# Mutating a nanobody against a lytic transglycosylase

The target was a lytic transglycosylase from Rhodocyclaceae, or possibly one domain of it. Its site consisted mainly of helices and adjoining loops, where charged side chains lay among aromatic and aliphatic ones.

Target sequence: MCLFLLALMGIGPALATEPCVVEAAERFRLPPSLILAVMRVEGGKSGQVLYNQNGSFDIGPMQINSLWLPEIQRRGGTLELIAHHRCANIHFGTWLLSRGFANIDPARIDQATFWRAVGNYHSRTPEHNSRYARAVWNAWHKLMAAQRP

Starting nanobody (VHH): QVQLVESGGGSVQAGGSLRLSCAASGNTSSIGIVGWFRQAPGKEREGVAALDTSDGSTYYADSVKGRFTVSLDNAKNTVYLQMNSLKPEDTALYYCAAVTRSSSYYYGYLFDWAYWGQGTQVTVSA

Computed backbone of the complex, before any changes:
């Protein structure tokens, strides 16, 4: 559990969150609610592959880009696995999300650096990063509002 | 502890078949996923096939799909890799590996290959 990240979002786990998300969150030290918000923004489903104009494609619940297939293969995965095994997709996607935080001192993280790190899941280009981070923030806000009676 | 021992490797001409075995011993009830990997000389190790022991689901790399089949014999605690229509590019050292259960819903898949066999050589001549 990452107390610092939980404090920034101000909410602990509330609703019954699927075990794949909870376990990925613990492993990669991210709030489960953030993972859920990213999944809502990506909107993918197990078995779903969406082709991009440049010939790459996005895979499954977390819409993992096919450029990661060499890394998936080195770790013993396959396209078929990451496309159809929900927990494998969520776990790998959460690892990718965590990489956006790799160079941030946890003691110095603030709202701006946190959401830029979230935006890195989509793009390091400032305009695309900010748009994505705002989408995830909106989804997160809706999730938190739904948990309040 | 789990121990994995591969067998069934050897030399075969292109178009031939081999069946690899991965025999598991020890605390085999803790195994969640069994995977087959291969490493050709000068190349990185890559995943070939996987079997989820909870429901029998199988997954294949595109390069082997339709030619290779992974299966489980629970009575013998053995996972098989049936390799048909072999090609010279299938030449590699083949390993089995296992991921243990962390819960009934989650395996540390892709990040927690805790047990590895020693490997068995497959050589396919043109």
């Amino acid at each position: 559990m990452c107390l610092f990240l939980l404090a920034l979002m101000g909410i602990g786990p509330a609703l019954a969150t699927e075990p794949c998300v909870v376990e990925a969150a613990e492993r990669f030290r991210l709030p489960p609610s953030l993972i859920l918000a990213v999944m809502r923004v990506e909107g993918g489903k197990s078995g779903q592959v969406l082709y991009n104009q440049n010939g790459s494609f996005d895979i499954g619940p977390m819409q993992i880009n096919s450029l990661w297939l060499p890394e998936i293969q080195r770790r013993g995965g396959t396209l078929e696995l990451i496309a159809h095994h929900r927990c494998a997709n969520i776990h790998f996607g959460t690892w990718l999300l965590s990489r956006g935080f790799a160079n941030i001192d946890p003691a110095r993280i603030d709202q701006a650096t946190f959401w830029r790190a979230v935006g890195n899941y989509h793009s390091r280009t400032p305009e695309h990063n900010s748009r994505y981070a705002r989408a995830v923030w909106n989804a997160w806000h809706k999730l938190m509002a739904a948990q309040r009676p | 502890q789990v121990q994995l021992v591969e067998s069934g490797g050897g030399s075969v001409q292109a178009g031939g078949s081999l069946r690899l075995s991965c025999a598991a011993s020890g605390n085999t009830s803790s195994i969640g996923i069994v995977g087959w990997f291969r490493q050709a000389p000068g190349k990185e190790r890559e995943g070939v096939a996987a079997l989820d022991t909870s429901d029998g689901s199988t997954y294949y790399a595109d390069s082997v799909k339709g030619r290779f089949t992974v299966s489980l014999d629970n009575a013998k605690n053995t996972v098989y890799l049936q390799m048909n229509s072999l090609k010279p590019e299938d030449t590699a050292l083949y390993y089995c590996a296992a991921v243990t259960r962390s819960s009934s819903y989650y395996y540390g898949y892709l990040f927690d290959w805790a047990y590895w066999g020693q490997g068995t050589q497959v050589t396919v001549s043109a």

Nothing was measured experimentally: all structures and binding outcomes were computed. Each variant was compared with the parent sequence, meaning the best design up to that point. Numbering ran sequentially along each chain, and residues below belong to the binder unless marked as the target's.

In the starting model, Phe111 of the third complementarity-determining region (CDR3) lay among target Arg27, Phe28, Arg75, Phe92 and Trp95. Tyr109, with Tyr59 of CDR2, covered target Leu81 and His85. In the framework, Phe37 met target Arg75 and Gly76, and Glu44 formed a salt bridge with target Arg74.

## 1. p.Asp52Ser and p.Phe111Tyr

On the matter of p.Asp52Ser and p.Phe111Tyr, predicted binding suffered greatly. Asp52 in CDR2 had hydrogen-bonded to target His85, and Phe111 had occupied a largely aromatic pocket. Burying a hydroxyl there may have been costly, but no reliable pose emerged, and neither mutation was tested alone.

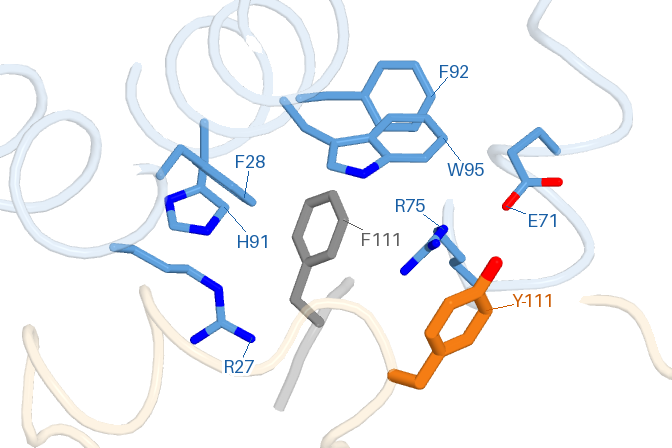
The p.Phe111Tyr mutation is overlaid on the parent pose near target Phe28, Phe92 and Trp95, with the old side chain gray, the new one orange and target residues blue. Each close-up shows one of several predicted models, with close polar atoms joined by dashes; the description keeps to bonds found in a majority of the models.

## 2. p.Tyr106Gln and p.Trp113Asp

With p.Tyr106Gln and p.Trp113Asp in CDR3, predicted affinity fell sharply. Tyr106 had rested against target Glu23 and His91, while Trp113 had hydrogen-bonded to the backbone of target Arg75. The variant could not be placed reliably, perhaps because both rings were gone and aspartate could not donate that bond.

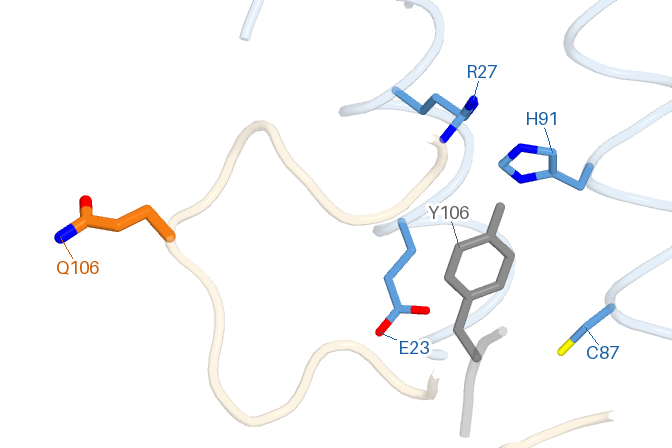
The p.Tyr106Gln mutation is overlaid on the parent pose near target Glu23 and His91.

## 3. p.Tyr59Trp and p.Asp112Ser

For p.Tyr59Trp and p.Asp112Ser, the computed binding verdict was unfavorable. Tyr59 had touched target Glu80, Leu81 and His85, of which the bulkier tryptophan kept only Leu81. In CDR3, serine replaced the salt bridge to target Arg27 with a hydrogen bond. New framework hydrogen bonds to target Gln73 apparently did not compensate.

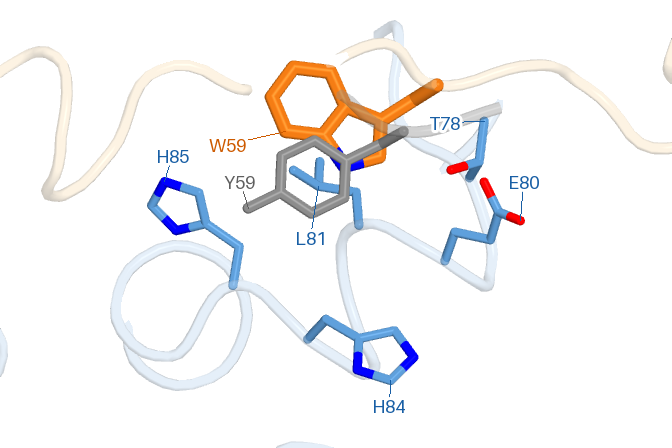
The p.Tyr59Trp mutation is shown with target Glu80, Leu81 and His85.

## 4. p.Tyr107Asn and p.Tyr109Gly

As for p.Tyr107Asn and p.Tyr109Gly in CDR3, predicted binding suffered severely. Tyr107 had made no persistent contact, whereas Tyr109 had covered target Leu81, His85 and Ala88. Glycine probably uncovered that patch and loosened the loop, although no dependable pose was available to confirm this.

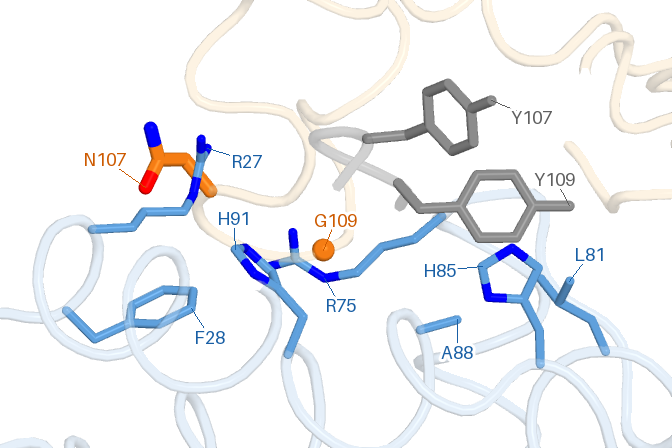
Mutations p.Tyr107Asn and p.Tyr109Gly are overlaid on the parent pose near target Leu81, His85 and Ala88.

## 5. p.Ser104Tyr and p.Tyr109Ile

With p.Ser104Tyr and p.Tyr109Ile in CDR3, predicted affinity rose. Ser104 had lacked a steady partner, but tyrosine reached target Pro19, Glu23 and Cys87. Ile109 retained target Leu81 and exchanged target His85 and Ala88 for Gly76, while Tyr106 moved onto target Leu81 and His85. The added packing may have outweighed the hydrogen bonds lost by Asp52 and Tyr60. This variant became the parent sequence.

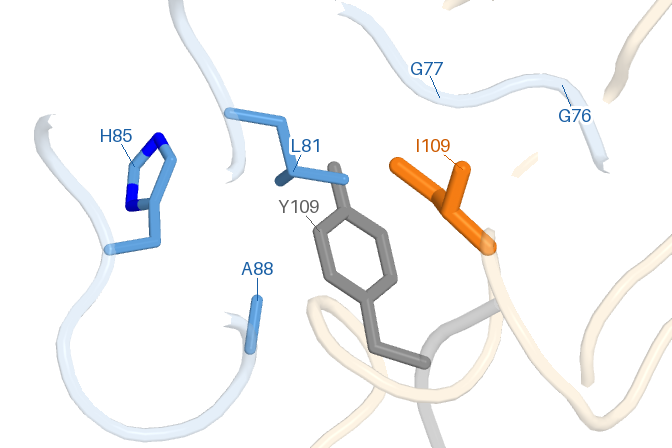
The p.Tyr109Ile mutation is shown with target Gly76, Leu81 and His85.

## 6. p.Tyr104Ile and p.Asp112Gln

For p.Tyr104Ile and p.Asp112Gln, the computed binding verdict was strongly unfavorable. Isoleucine lost the ring's contacts with target Pro19, Glu23 and Cys87. Neutral glutamine still touched target Arg27 but could not form a salt bridge. Either loss could have contributed.

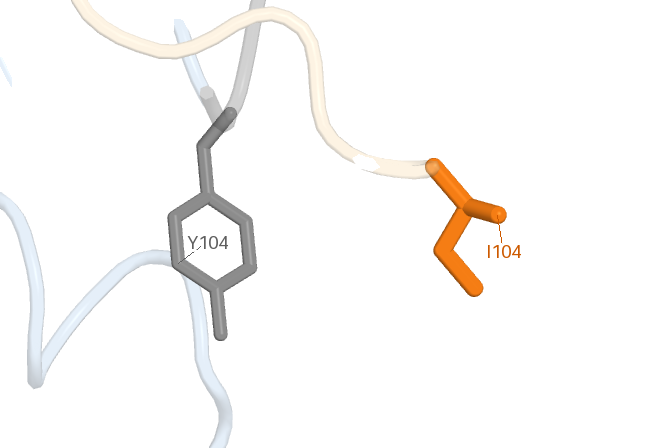
The p.Tyr104Ile mutation is shown with the parent overlaid on the new pose and no target residue close enough to draw.

## 7. p.Tyr104Arg and p.Tyr106Trp

On the matter of p.Tyr104Arg and p.Tyr106Trp, predicted binding suffered. Arg104 gained a salt bridge to target Glu23 but lost target Pro19 and Cys87, while Trp106 kept target Leu81 and His85. The charge pair may have been a poor exchange for ring packing, though the larger tryptophan could also have carried a cost.

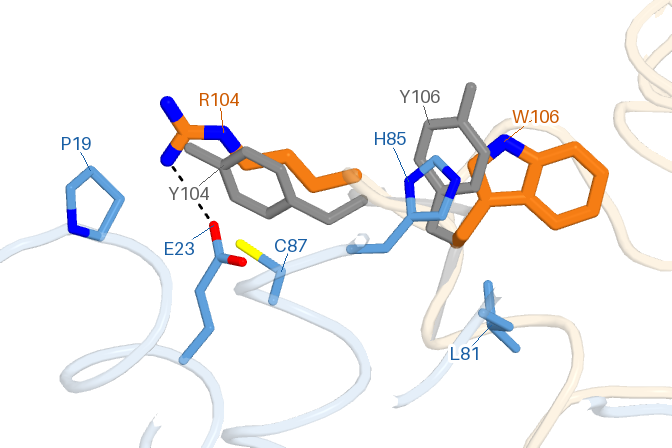
Mutations p.Tyr104Arg and p.Tyr106Trp are shown with target Pro19, Glu23, Leu81 and His85.

## 8. p.Tyr59Ser and p.Tyr107Asn

With p.Tyr59Ser and p.Tyr107Asn, expected affinity fell steeply. In the parent sequence, Tyr59 hydrogen-bonded to target His85, and Tyr107 now bonded to target Glu23 and lay against target Cys87 and His91. The shorter replacements may have failed to bridge those gaps, but their pose remained uncertain.

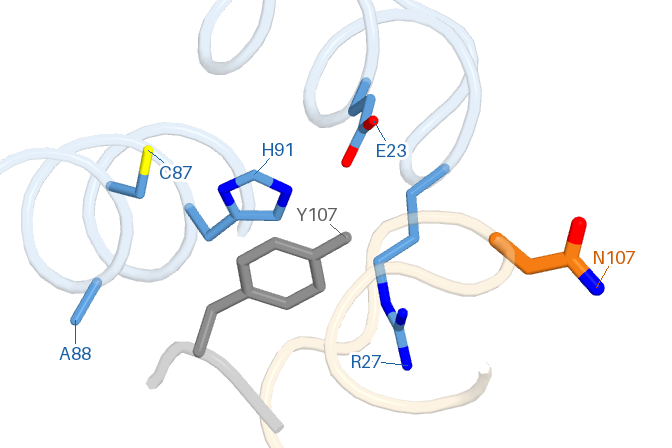
The p.Tyr107Asn mutation is overlaid on the parent pose near target Glu23, Cys87 and His91.

## 9. p.Tyr107Ser and p.Ile109Phe

For p.Tyr107Ser and p.Ile109Phe, the computed binding verdict was strongly favorable. In a shifted pose, Ser107 touched target Cys87, hydrogen-bonded to target Glu23 and His91, and added a backbone hydrogen bond to that glutamate. Phe109 covered target Leu81, His85 and Ala88, where isoleucine had met target Gly76 and Leu81.

Asp52 also regained its bond to target His85, and Tyr59 reached target Leu81 and His84. The small serine plausibly let the loop approach closely while the phenyl ring filled the neighboring patch. Both mutations passed into the new parent sequence.

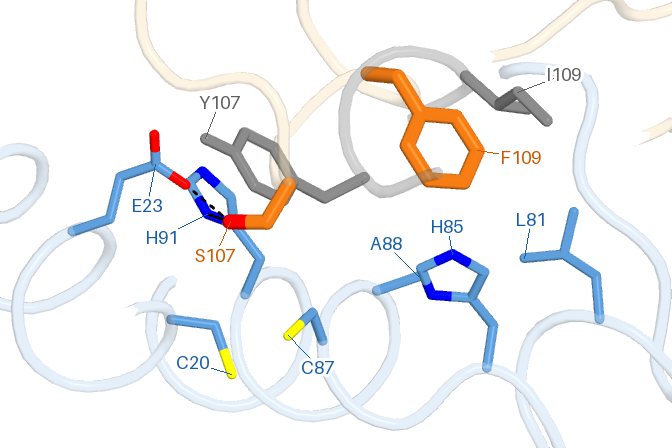
Mutations p.Tyr107Ser and p.Ile109Phe are shown with target Glu23, Leu81, His85, Ala88 and His91.

## 10. p.Gly108Ser and p.Phe109Tyr

As for p.Gly108Ser and p.Phe109Tyr in CDR3, predicted binding suffered greatly. Gly108 had only grazed target Arg27 and His91, and serine settled against the latter. Tyr109 gained a hydrogen bond to target His85 but lost target Ala88, and Ser107 left target Cys87. The extra atoms may have crowded a closely fitted loop.

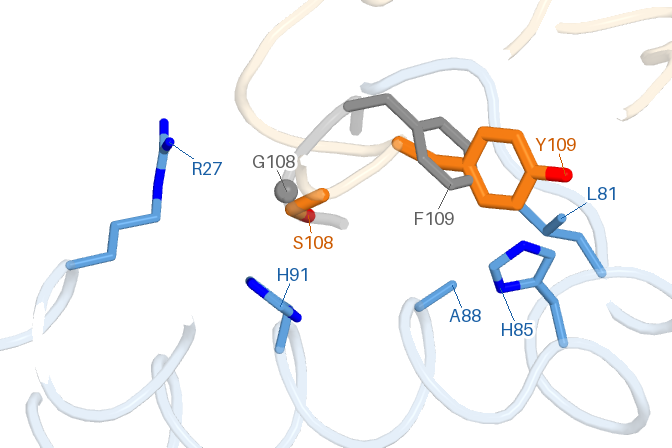
Mutations p.Gly108Ser and p.Phe109Tyr are shown with target His85, Ala88 and His91.

## 11. p.Tyr105Phe and p.Asp112Leu

With p.Tyr105Phe and p.Asp112Leu in CDR3, predicted affinity fell sharply. Tyr105 had lain against target Glu26 and Arg27. In a different pose, Phe105 met target Cys87, Ala88 and His91 and made a backbone hydrogen bond to target Arg27. Leu112 found no lasting partner, so loss of the salt bridge was a plausible contributor.

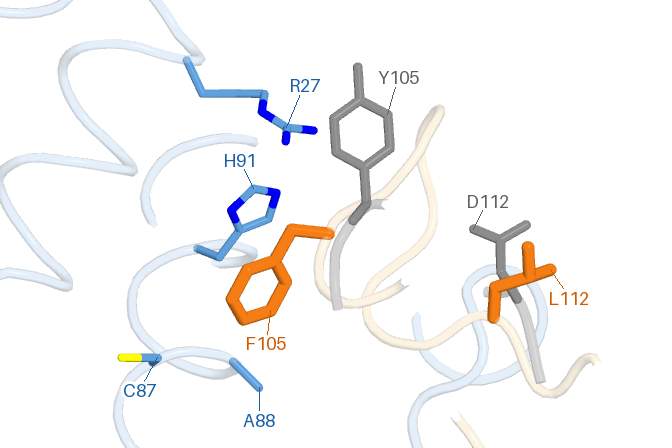
Mutations p.Tyr105Phe and p.Asp112Leu are shown near target Arg27, Cys87 and His91, with the parent overlaid on the new pose.

## 12. p.Tyr105Thr and p.Phe109Glu

For p.Tyr105Thr and p.Phe109Glu, the computed binding verdict was strongly unfavorable. Threonine removed the ring beside target Glu26 and Arg27, and glutamate would have brought a charge to nonpolar target Leu81 and Ala88. Both seemed costly, but the variant yielded no trustworthy pose.

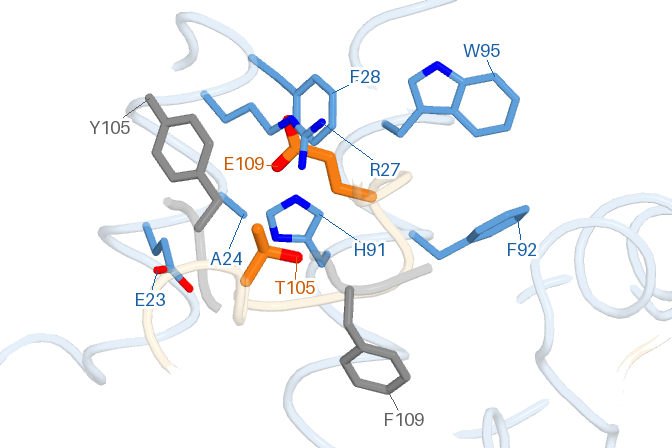
Mutations p.Tyr105Thr and p.Phe109Glu are overlaid on the parent pose with target Glu23, Arg27, Phe28 and His91.

## 13. p.Gly108Val and p.Leu110Phe

On the matter of p.Gly108Val and p.Leu110Phe in CDR3, predicted binding suffered severely. Leu110 had met target Arg75 and Gly76, whereas phenylalanine reached target Ile72, Arg75, Ile82, Ala88 and Phe92. Val108 made no stable contact, and Ser107 lost its backbone bond to target Glu23. The added bulk may have distorted the loop despite the wider packing.

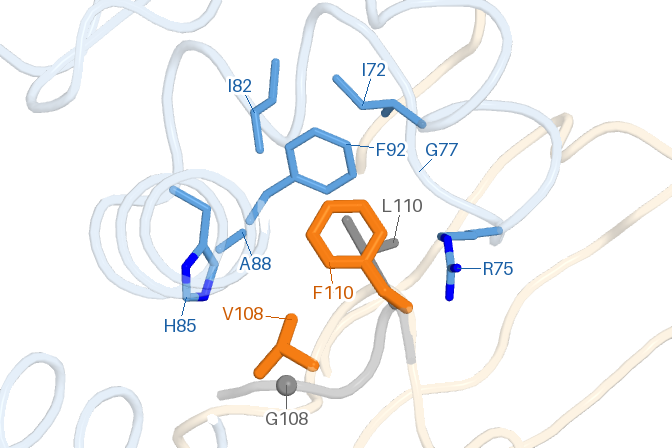
Mutations p.Gly108Val and p.Leu110Phe are shown with target Ile72, Arg75, Ile82 and Phe92.

## 14. p.Tyr105Trp and p.Ser107Asp

With p.Tyr105Trp and p.Ser107Asp, expected affinity fell steeply. Trp105 left target Glu26 and Arg27 and merely brushed target Cys87. Asp107 touched target His91 but lost serine's hydrogen bonds and placed a negative charge beside target Glu23, probably causing repulsion.

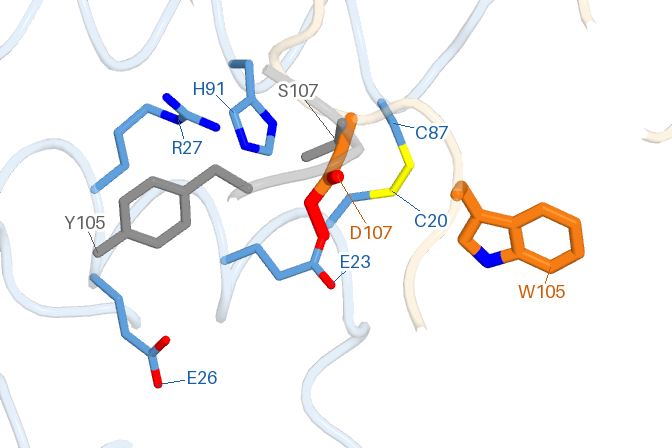
Mutations p.Tyr105Trp and p.Ser107Asp are shown with target Glu23, Arg27, Cys87 and His91.

## 15. p.Tyr59Ile and p.Leu110Pro

For p.Tyr59Ile and p.Leu110Pro, the computed binding verdict was strongly unfavorable. Tyr59 had spanned target Glu80, Leu81, His84 and His85, and Leu110 had adjoined target Arg75 and Gly76. Isoleucine lacked a broad ring and proline may have strained the backbone, but no settled pose supported either explanation.

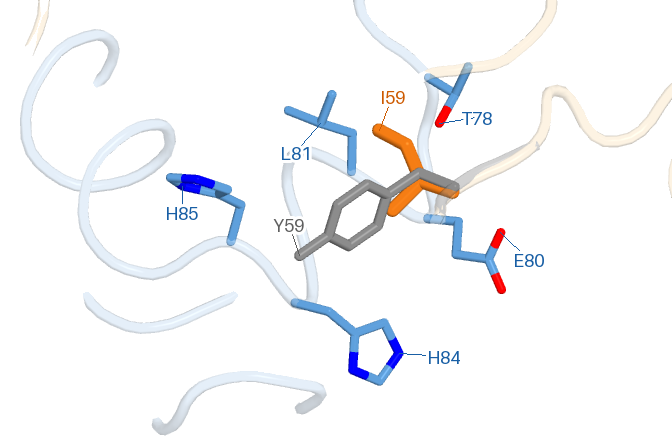
The p.Tyr59Ile mutation is overlaid on the parent pose near target Glu80, Leu81, His84 and His85.

## 16. p.Thr58Ser and p.Phe109Ile

As for p.Thr58Ser and p.Phe109Ile, predicted binding suffered. Position 58 in CDR2 only skimmed target Glu80 before and after. Ile109 kept target Leu81 but lost target His85 and Ala88, and Asp52 lost its hydrogen bond. Reduced coverage of this patch seemed the likelier cause.

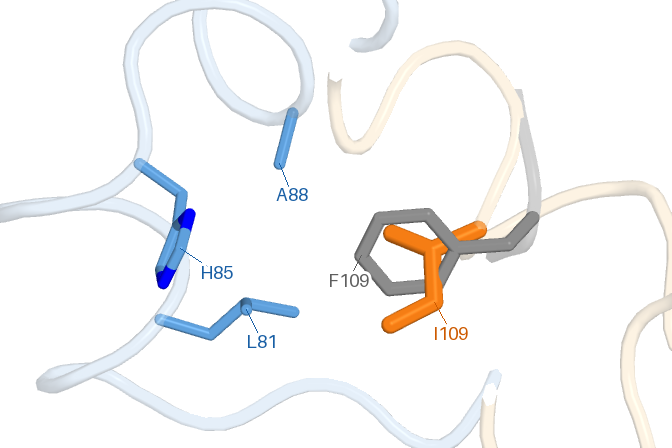
The p.Phe109Ile mutation is shown with target Leu81, His85 and Ala88.

## 17. p.Ser107Phe and p.Phe109Ile

With p.Ser107Phe and p.Phe109Ile, predicted affinity stayed about where it was. Phe107 lost serine's hydrogen bonds and scarcely reached target Glu23 and Arg27. This time, however, Ile109 lay against target His85, Cys87, Ala88 and His91, while Ile33 and Tyr106 gained contact with target His85. Repacking may have offset the losses. The parent sequence was retained.

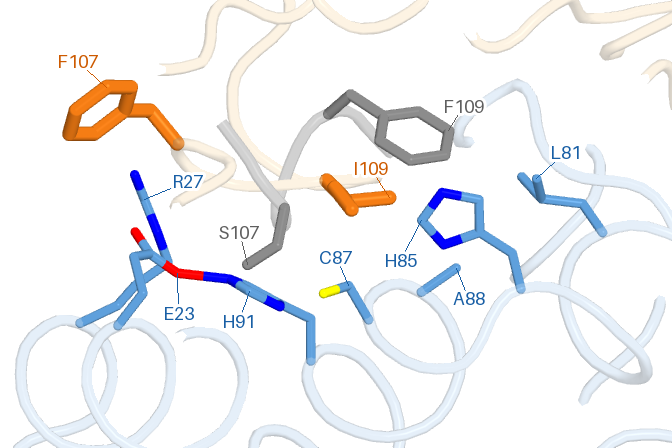
Mutations p.Ser107Phe and p.Phe109Ile are shown with target Glu23, His85, Ala88 and His91.

## 18. p.Tyr59Ser and p.Tyr106Gly

For p.Tyr59Ser and p.Tyr106Gly, the computed binding verdict was strongly unfavorable. Ser59 gave up target Glu80, Leu81, His84 and His85 for a glancing contact with target Thr78, and Asp52 and Tyr60 lost their hydrogen bonds. Tyr106 had only brushed target Glu23, but glycine, which made no steady contact, may also have loosened CDR3.

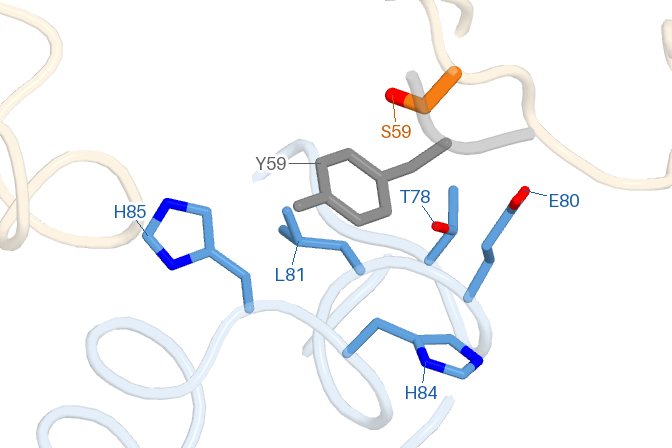
The p.Tyr59Ser mutation is shown with target Thr78, Glu80, Leu81 and His85.

## The final design and what the predictions favored

Variant 9 was the best design overall. It carried p.Ser104Tyr, p.Tyr107Ser and p.Tyr109Phe relative to the start and was predicted to bind far better, with a confidently modelled interface.

Final sequence: QVQLVESGGGSVQAGGSLRLSCAASGNTSSIGIVGWFRQAPGKEREGVAALDTSDGSTYYADSVKGRFTVSLDNAKNTVYLQMNSLKPEDTALYYCAAVTRSSYYYSGFLFDWAYWGQGTQVTVSA

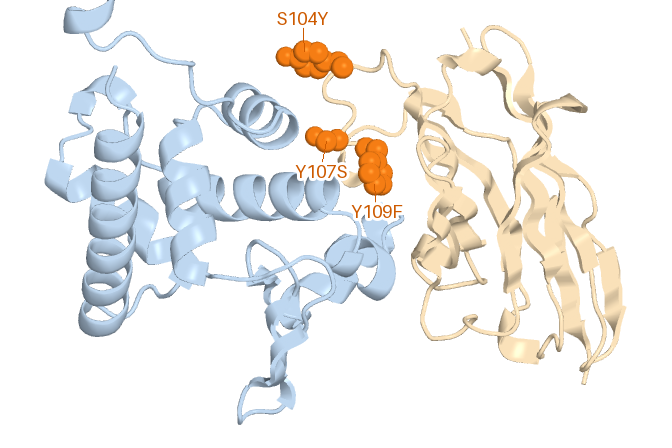
The final complex is shown with the target pale blue, the binder pale orange and side chains that differ from the start as orange spheres.

The predictions favored an interface carried by CDR3 and supported by CDR2 and the framework, although paired mutations left each positional preference an inference. Aromatic rings suited the broad surfaces: Phe111 among target Phe28, Phe92 and Trp95, Phe109 and Tyr59 over target Leu81 and His85, and Tyr105 beside target Glu26 and Arg27. Tyr104 accompanied an improvement but had no steady contact in the final model.

The favored polar partners were Asp112 for target Arg27, Asp52 for target His85, and Trp113 for the backbone of target Arg75. Small, hydrogen-bonding Ser107 suited target Glu23 and His91 when paired with Phe109, although Phe107 with Ile109 fared about as well.

The predictions argued against acidic residues at binder positions 107 and 109, loss of the charge at 112, and replacement of Tyr59. They also favored keeping a compact glycine at 108 and an aliphatic leucine at 110, since variants with larger residues there made new contacts but disturbed existing ones.